# Editing a minibinder against a DUF4154 protein

The target is a DUF4154 domain-containing protein from Methylococcaceae, and the sequence shown may be just one domain of it.

Target sequence: MHTKQVLCFLAKTVMVLSMILQPSYALDQRELTIKAAYLFRFSLFAEWPETSLKSVDMVFCIAGDEKITQILKDVLKGRQRNQQAITVTKVKPKDDLSICHLLYIPQTSALTEHFLNAVQNRPILTVGESDVFLHQDGMIYLFKKDNRIRFAINQDAAQLANLNLRAQLLKLAEQP

The starting design is a helical minibinder of 76 residues: MSEEEEFAEELLERFKEIVKMALQHEDMTEEDAEFLKEWAELFLELIKDPEIRKKYEKKFDELIEEYVEKIKKKKQ

Here is the predicted structure of the unmutated complex.
Amino acid sequence: MHTKQVLCFLAKTVMVLSMILQPSYALDQRELTIKAAYLFRFSLFAEWPETSLKSVDMVFCIAGDEKITQILKDVLKGRQRNQQAITVTKVKPKDDLSICHLLYIPQTSALTEHFLNAVQNRPILTVGESDVFLHQDGMIYLFKKDNRIRFAINQDAAQLANLNLRAQLLKLAEQP
Amino acid sequence: MSEEEEFAEELLERFKEIVKMALQHEDMTEEDAEFLKEWAELFLELIKDPEIRKKYEKKFDELIEEYVEKIKKKKQ
Repeated sequence: MHTKQVLCFLAKTVMVLSMILQPSYALDQRELTIKAAYLFRFSLFAEWPETSLKSVDMVFCIAGDEKITQILKDVLKGRQRNQQAITVTKVKPKDDLSICHLLYIPQTSALTEHFLNAVQNRPILTVGESDVFLHQDGMIYLFKKDNRIRFAINQDAAQLANLNLRAQLLKLAEQP
Repeated sequence: MSEEEEFAEELLERFKEIVKMALQHEDMTEEDAEFLKEWAELFLELIKDPEIRKKYEKKFDELIEEYVEKIKKKKQ
């Protein structure tokens, strides 16, 4: 099989994979747009200690890839929480996570346990999609039920971190 | 139906579930109605087309009014 045949086969394979991913990418963007709305709403119904509010900005830290981070930046652009601008930034486990007010750990992150260990009992609202959240003091667990996004809340974990979650948000929480 | 209108319909269905879950609590309040209004505003802002947003604003308002009516009945 000559080089020209191999390149043609590889090009066809890449095109098929792109077609499969393109429809899935469009659905992922709609889903991430809705998740961003949930992240923003969670931040409105959480109360941080005054020492955590020294920054001018409310900082949303994303433990995800650049594409997820950019989608969330676009959705949250121009939004405010109690007159604080929202800044969205990508983080790795070794970054200074003390700057974060909210930490979103998407399902695609292989480092959920490491992130939760790093922020344990700190006033950082954790939101994640791995079932590690149920066993390791994750605060807000996003899951799917009947093909729709739901959330569960670990109020004890939030209280240990000195975060108060308002009753209205707790009323909408479900069991996974 | 356009992609934007399909998205708006999905947001409406999600808001219907939020209202339904709020109604299942025995301690419903008018403060919960304000919370629902704020959630509806957030969803409506995600709809970029102003004509579609205006169409769906009425649908969100109707769901909130249904919630308020049920609060009034429970207080009696």

The site on the target is mostly helical, including stretches from R30 to F45 and from Q168 to L172. A strand running from R148 to F151 and loop residues such as R79 and E174 complete it.

All structures and binding outcomes here come from computation, with nothing measured. Each design is made from the current lead, the best design so far, and compared with it. Edits always refer to the binder.

## 1. E31S

Q: What does E31S, in helix 2, do to the starting design?

A: It is predicted to be harmless. E31 forms a salt bridge with target R166 and a hydrogen bond to target Q168, whereas the shorter serine only grazes Q168. Those polar links appear dispensable. The starting design remains the current lead.

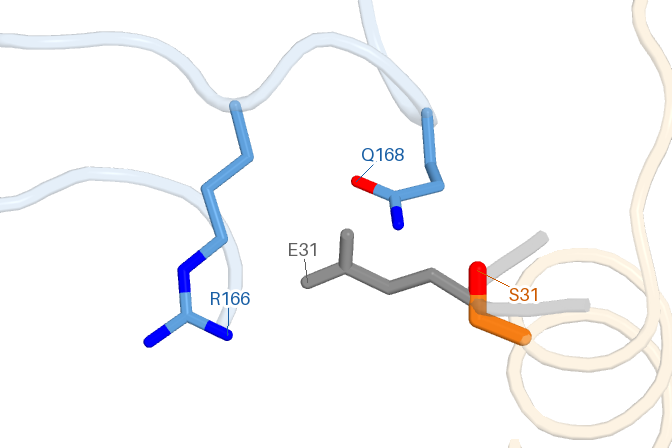
E31S beside target R166 and Q168, with the old side chain gray, the new one orange and target residues blue. Each close-up shows one of several predicted models, with close polar atoms joined by dashes; some don't hold up in repeat predictions, and the text doesn't count them.

## 2. E6D

Q: How does the design fare with E6D, early in helix 1?

A: Predicted affinity is about the same. Both acids make only glancing contact with target R30, so shortening the side chain while keeping its charge changes little. The edit is not kept.

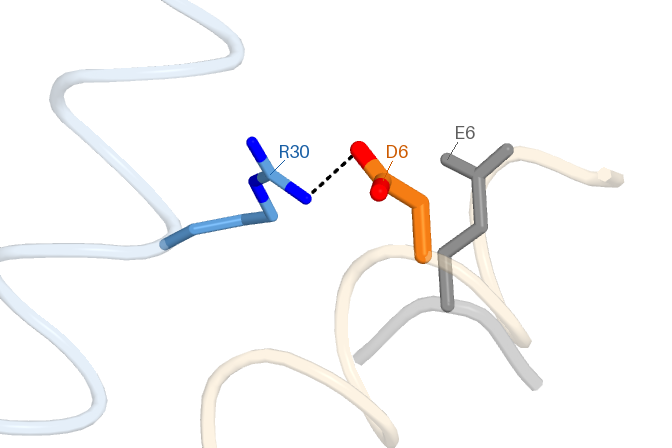
E6D with target R30.

## 3. E10R

Q: What follows from E10R, a charge reversal in helix 1?

A: The predicted effect is neutral. E10 pairs with target R30 and rests against target I34; arginine loses the pairing and just brushes I34, while binder F7 loses contact with target T33. However, binder E4 now pairs with R30, and binder R14 gains a hydrogen bond to target Y38 and a salt bridge with target E174. These may offset the losses. The current lead stands.

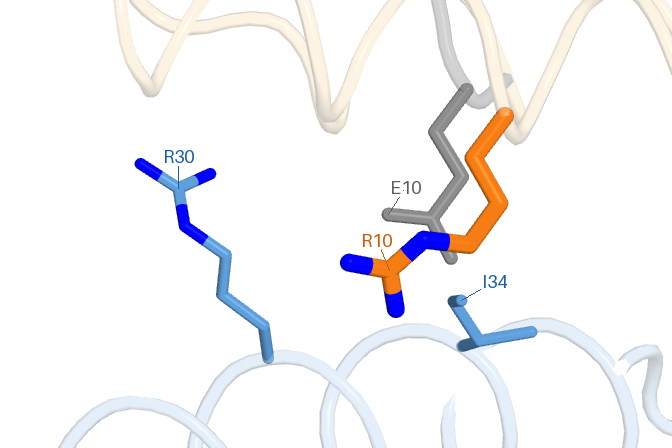
E10R with target R30 and I34.

## 4. F7E and L42D

Q: What happens with F7E in helix 1 and L42D in helix 2 together?

A: The pair is predicted to be harmful. In the current lead, F7 lies against target R30, T33 and I34, and L42 against target A37, F40, R41 and R79. The edited binder cannot be placed reliably, so its contacts are unknown. Acids probably suit these partly nonpolar surfaces poorly despite the nearby arginines, but neither edit can be blamed alone. Both are dropped.

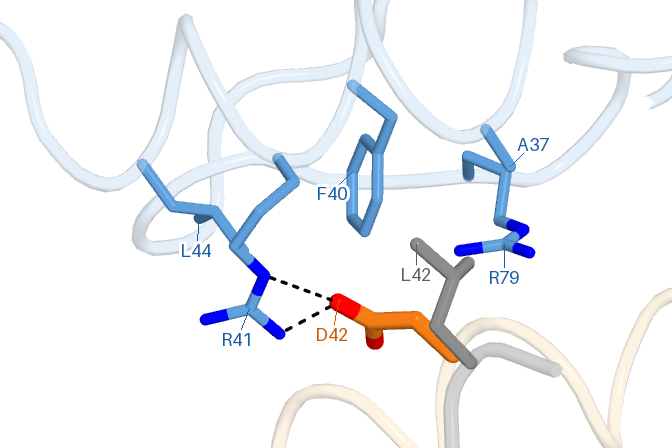
L42D with target A37, F40, R41, L44 and R79.

## 5. E38Q

Q: What is the effect of E38Q, in helix 2?

A: This edit is predicted to be harmless. E38 has a salt bridge and a backbone hydrogen bond with target R41. Glutamine gives up the charge but still hydrogen-bonds to R41, and binder W39 gains contact with target L172. A neutral polar partner seems sufficient here. The current lead is unchanged.

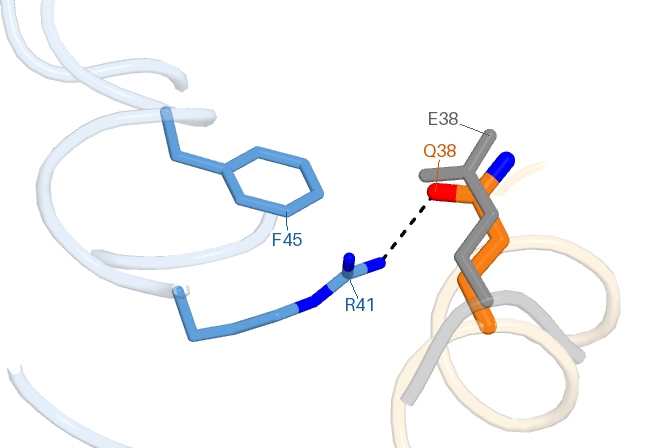
E38Q with target R41 and F45.

## 6. K16E and I18L

Q: How do K16E and I18L, both in helix 1, affect the design?

A: Predicted affinity is much higher. Position 16 has no lasting contact with the target as either residue, and position 18 meets target L172 both before and after. The gains appear at binder F35, which adds contacts with target R41 and L169 and a backbone hydrogen bond to R41.

Leucine may let the helices settle more snugly, and glutamate may suit the site's positive charge, but the two contributions cannot be separated. This design becomes the current lead.

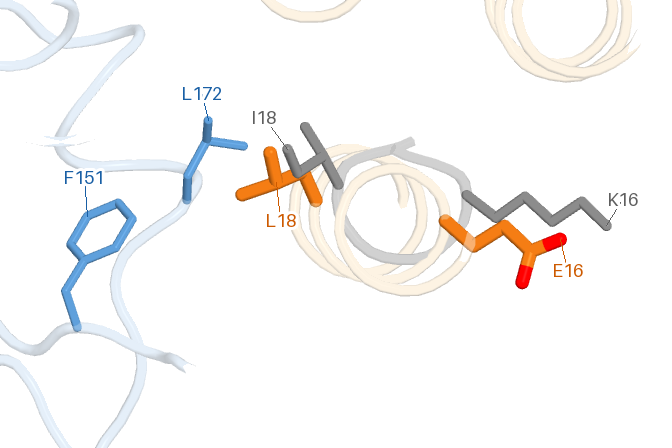
I18L and K16E, with target F151 and L172.

## 7. L46R

Q: What does L46R, toward the end of helix 2, do?

A: The predicted effect is strongly negative. L46 sits against target T33, and with arginine there the modelled complex has no dependable arrangement. A long, charged side chain may fit poorly in this spot, and target R79 nearby could repel it. L46 is retained.

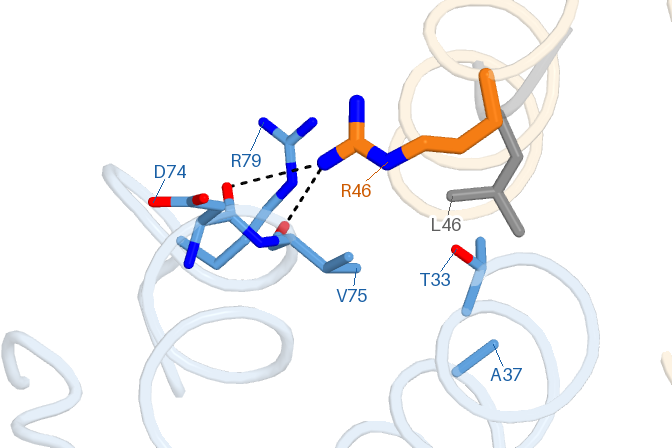
L46R with target T33, A37, D74, V75 and R79.

## 8. E30D

Q: How does the design respond to E30D, near the start of helix 2?

A: The edit is predicted to be helpful. Neither acid holds a contact with the target. The only new feature is that binder R14 approaches target R148, a meeting of positive charges that does not explain the gain. An effect on the start of the helix is possible but unproven. E30D joins the current lead.

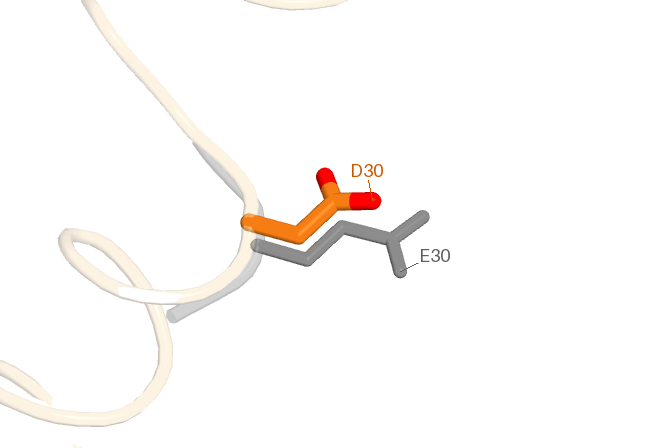
E30D, with no target residue close enough to be drawn.

## 9. A22D

Q: What comes of A22D, late in helix 1?

A: Predicted affinity is far lower. Alanine and aspartate both lightly touch target K171 and L172, but contacts disappear elsewhere: binder E6 loses a salt bridge with target R30, binder D32 loses packing against K171, and binder F35 loses target L169. A larger, charged group beside L172 may unsettle the way the binder sits. A22 stays.

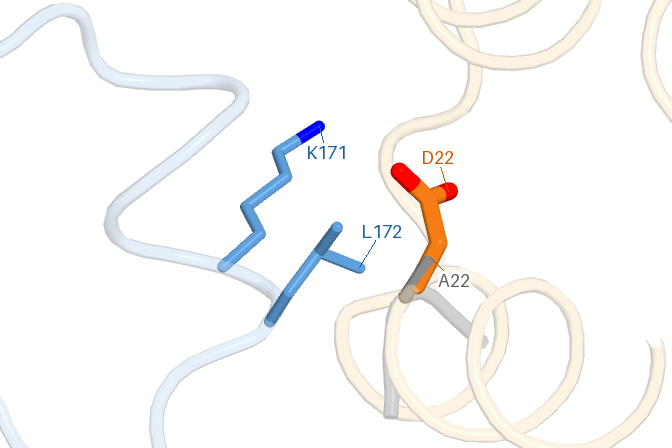
A22D with target K171 and L172.

## 10. D61S

Q: What does D61S, in helix 3, do to the design?

A: Predicted affinity is essentially unchanged. Neither residue engages the target in a sustained way, which is consistent with a position that tolerates losing its charge. The edit is not carried forward.

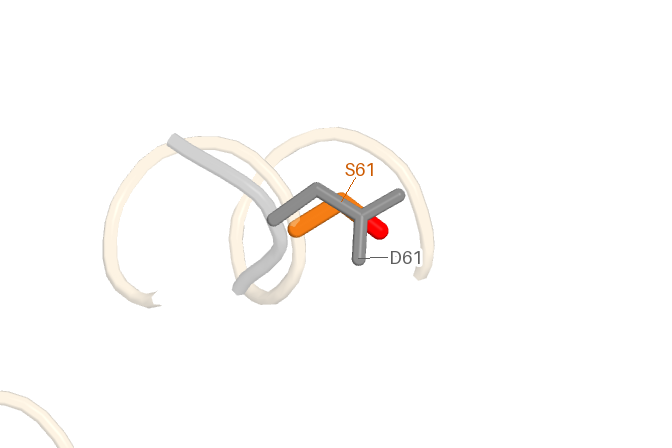
D61S, with no target residue near enough to show.

## 11. H25Y and L42K

Q: What results from combining H25Y, in the loop after helix 1, with L42K in helix 2?

A: The combination is predicted to be very harmful. H25 lies along target K171 and hydrogen-bonds to its backbone, while L42 contacts target A37, F40, R41 and R79. After the edits, the binder's position is too uncertain to describe. Lysine would bring positive charge near two arginines, and tyrosine may not reproduce the histidine's hydrogen bond. Either could be responsible, and neither is kept.

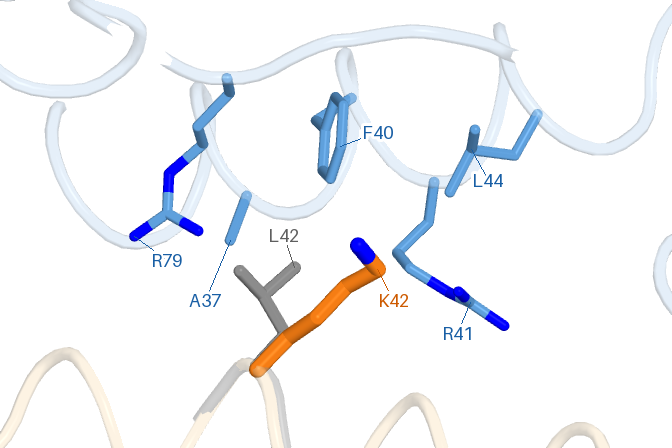
L42K laid onto the earlier design's pose, with target A37, F40, R41, L44 and R79.

## 12. L18I and L42I

Q: How does the design fare with L18I in helix 1 and L42I in helix 2?

A: Predicted affinity falls a long way. I18 still touches target L172, while I42 keeps target A37 and F40 but no longer reaches R41 or R79. Binder E38 gains a backbone hydrogen bond to R41, binder E6 loses its salt bridge with target R30, and binder R14 moves away from target R148.

Isoleucine branches closer to the backbone than leucine and favors helices less, so shape may matter even when size is unchanged. The loss cannot be assigned to one position, and both leucines stay.

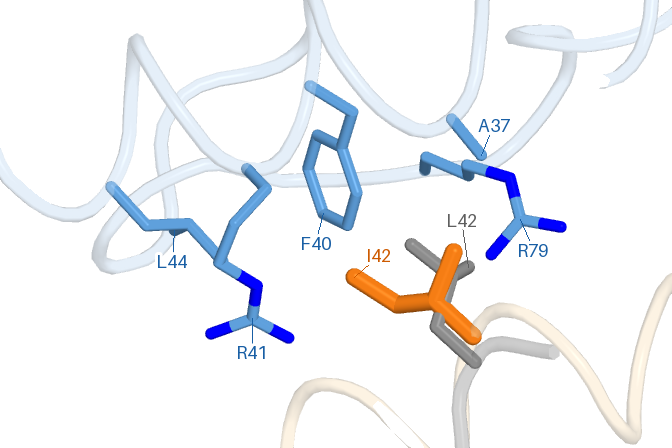
L42I with target A37, F40, R41, L44 and R79.

## 13. W39F

Q: What happens with W39F, in the middle of helix 2?

A: The edit is predicted to be highly harmful. W39 spans target Y38, R41, F151 and L172. Phenylalanine keeps these contacts except F151, and binder F35 loses its backbone hydrogen bond to R41. The larger tryptophan ring probably fills this space better and helps position its neighbors. The current lead keeps W39.

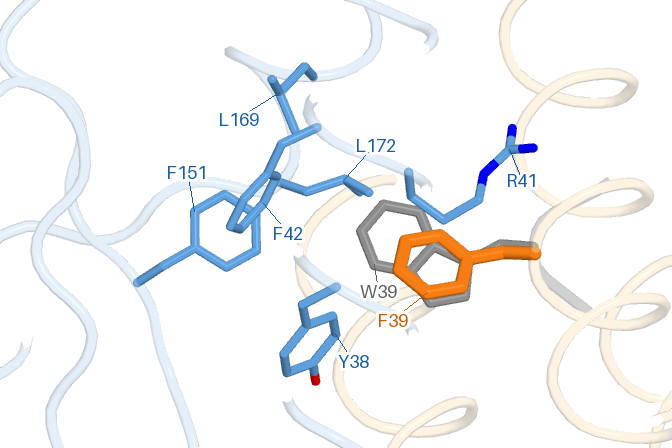
W39F with target Y38, R41, F42, F151, L169 and L172.

## 14. L42F

Q: What is the effect of L42F alone, in helix 2?

A: The predicted effect is negative. Phenylalanine touches the same target residues as leucine, namely A37, F40, R41 and R79, but binder F35 no longer rests against R41. The bulkier ring may shift helix 2, which suggests that this position needs a particular shape as well as nonpolar character. L42 remains.

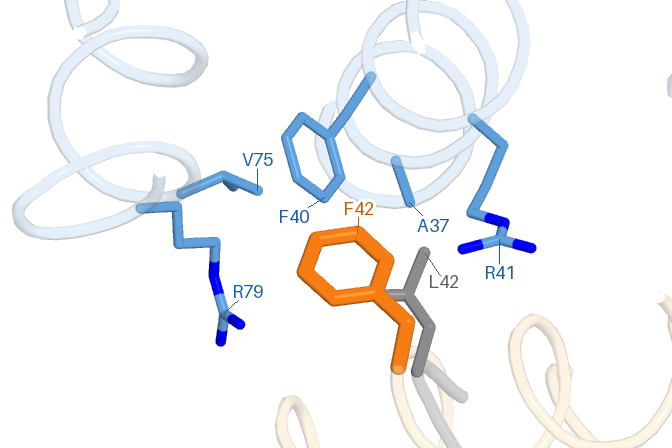
L42F with target A37, F40, R41, V75 and R79.

## 15. E38I

Q: How does E38I, in helix 2, affect the design?

A: Predicted affinity is much lower. Isoleucine trades the salt bridge with target R41 for contact with target F45. Although binder E31 gains packing against target Q168, binder F35 loses both its packing and its backbone hydrogen bond with R41, and binder F43 loses target A37. Since glutamine was tolerated in the starting design, the likely need here is a polar partner for R41, charged or not. The edit is dropped.

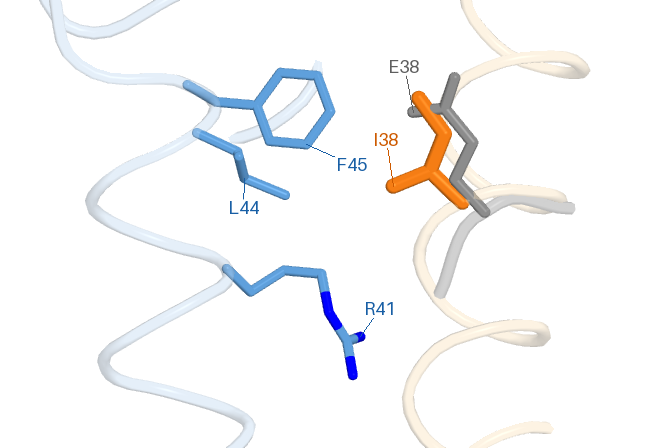
E38I with target R41, L44 and F45.

## 16. R14Q

Q: What follows from R14Q, in the middle of helix 1?

A: The predicted effect is positive. R14 presses against target R148, bringing two positive charges together. Glutamine instead nestles against target Y38 and I149, hydrogen-bonding to Y38 and to the backbone of I149. Binder E17 gains packing and a salt bridge with R148, and loses an unfavorable approach to target E174. Binder L18 now reaches Y38.

Relief of repulsion and the new hydrogen bonds probably outweigh the losses, which are binder E13's salt bridge with R148 and binder W39's contact with target F151. That F151 contact therefore seems inessential in itself. This design becomes the current lead.

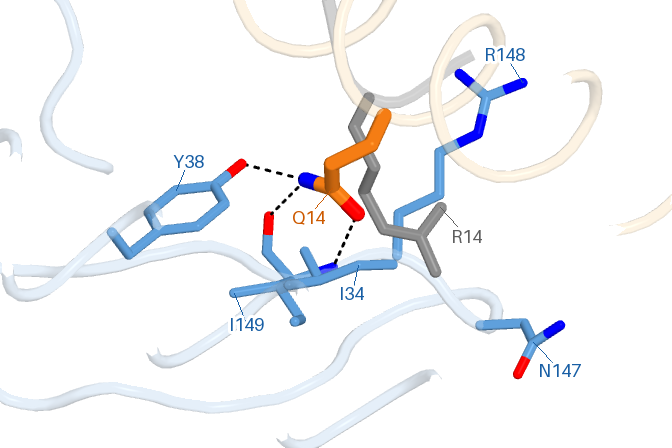
R14Q with target I34, Y38, N147, R148 and I149.

## What this target wants from a binder

The best design overall carries R14Q, K16E, I18L and E30D. Its predicted affinity is far higher than that of the starting design, and its interface is modelled with confidence.

Final sequence: MSEEEEFAEELLEQFEELVKMALQHEDMTDEDAEFLKEWAELFLELIKDPEIRKKYEKKFDELIEEYVEKIKKKKQ

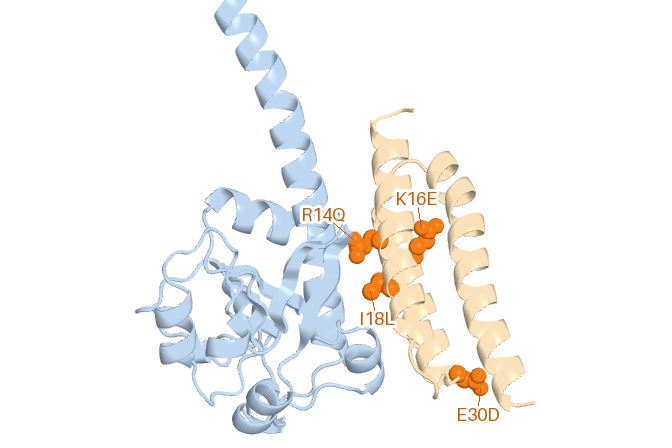
The whole final complex, with the target pale blue, the binder pale orange and side chains that differ from the start as orange spheres.

The predictions favor a closely fitted nonpolar face on helix 2: tryptophan at binder position 39 against target Y38, R41, L169 and L172, leucine at 42 against target A37, F40 and R41, and leucine at 46 against target T33. Binder F35, never edited, lies across target R41, F45, Q168, L169 and L172, and several designs with lower predicted affinity lose some of its contacts.

On helix 1, the favored design has F7 against target R30, T33 and I34, L18 against target Y38 and L172, and a small alanine at 22. In the loop, binder H25 holds target K171. The roles of F7, L18 and H25 are less certain, because they were only edited in pairs.

Around this core, the predictions favor glutamine at binder position 14 for target Y38 and I149, and glutamate or glutamine at 38 for target R41. Binder acids E6, E17, D27, D32 and E45 pair with the site's arginines and lysine, although the edits at 10 and 31 suggest that some salt bridges can be spared.

The predictions argue against aspartate at binder position 22, arginine at 46 or beside target R148, a smaller ring at 39, a bulky ring at 42 and isoleucine at 38. Charged residues at 42 also look risky, though they were only tried alongside other edits.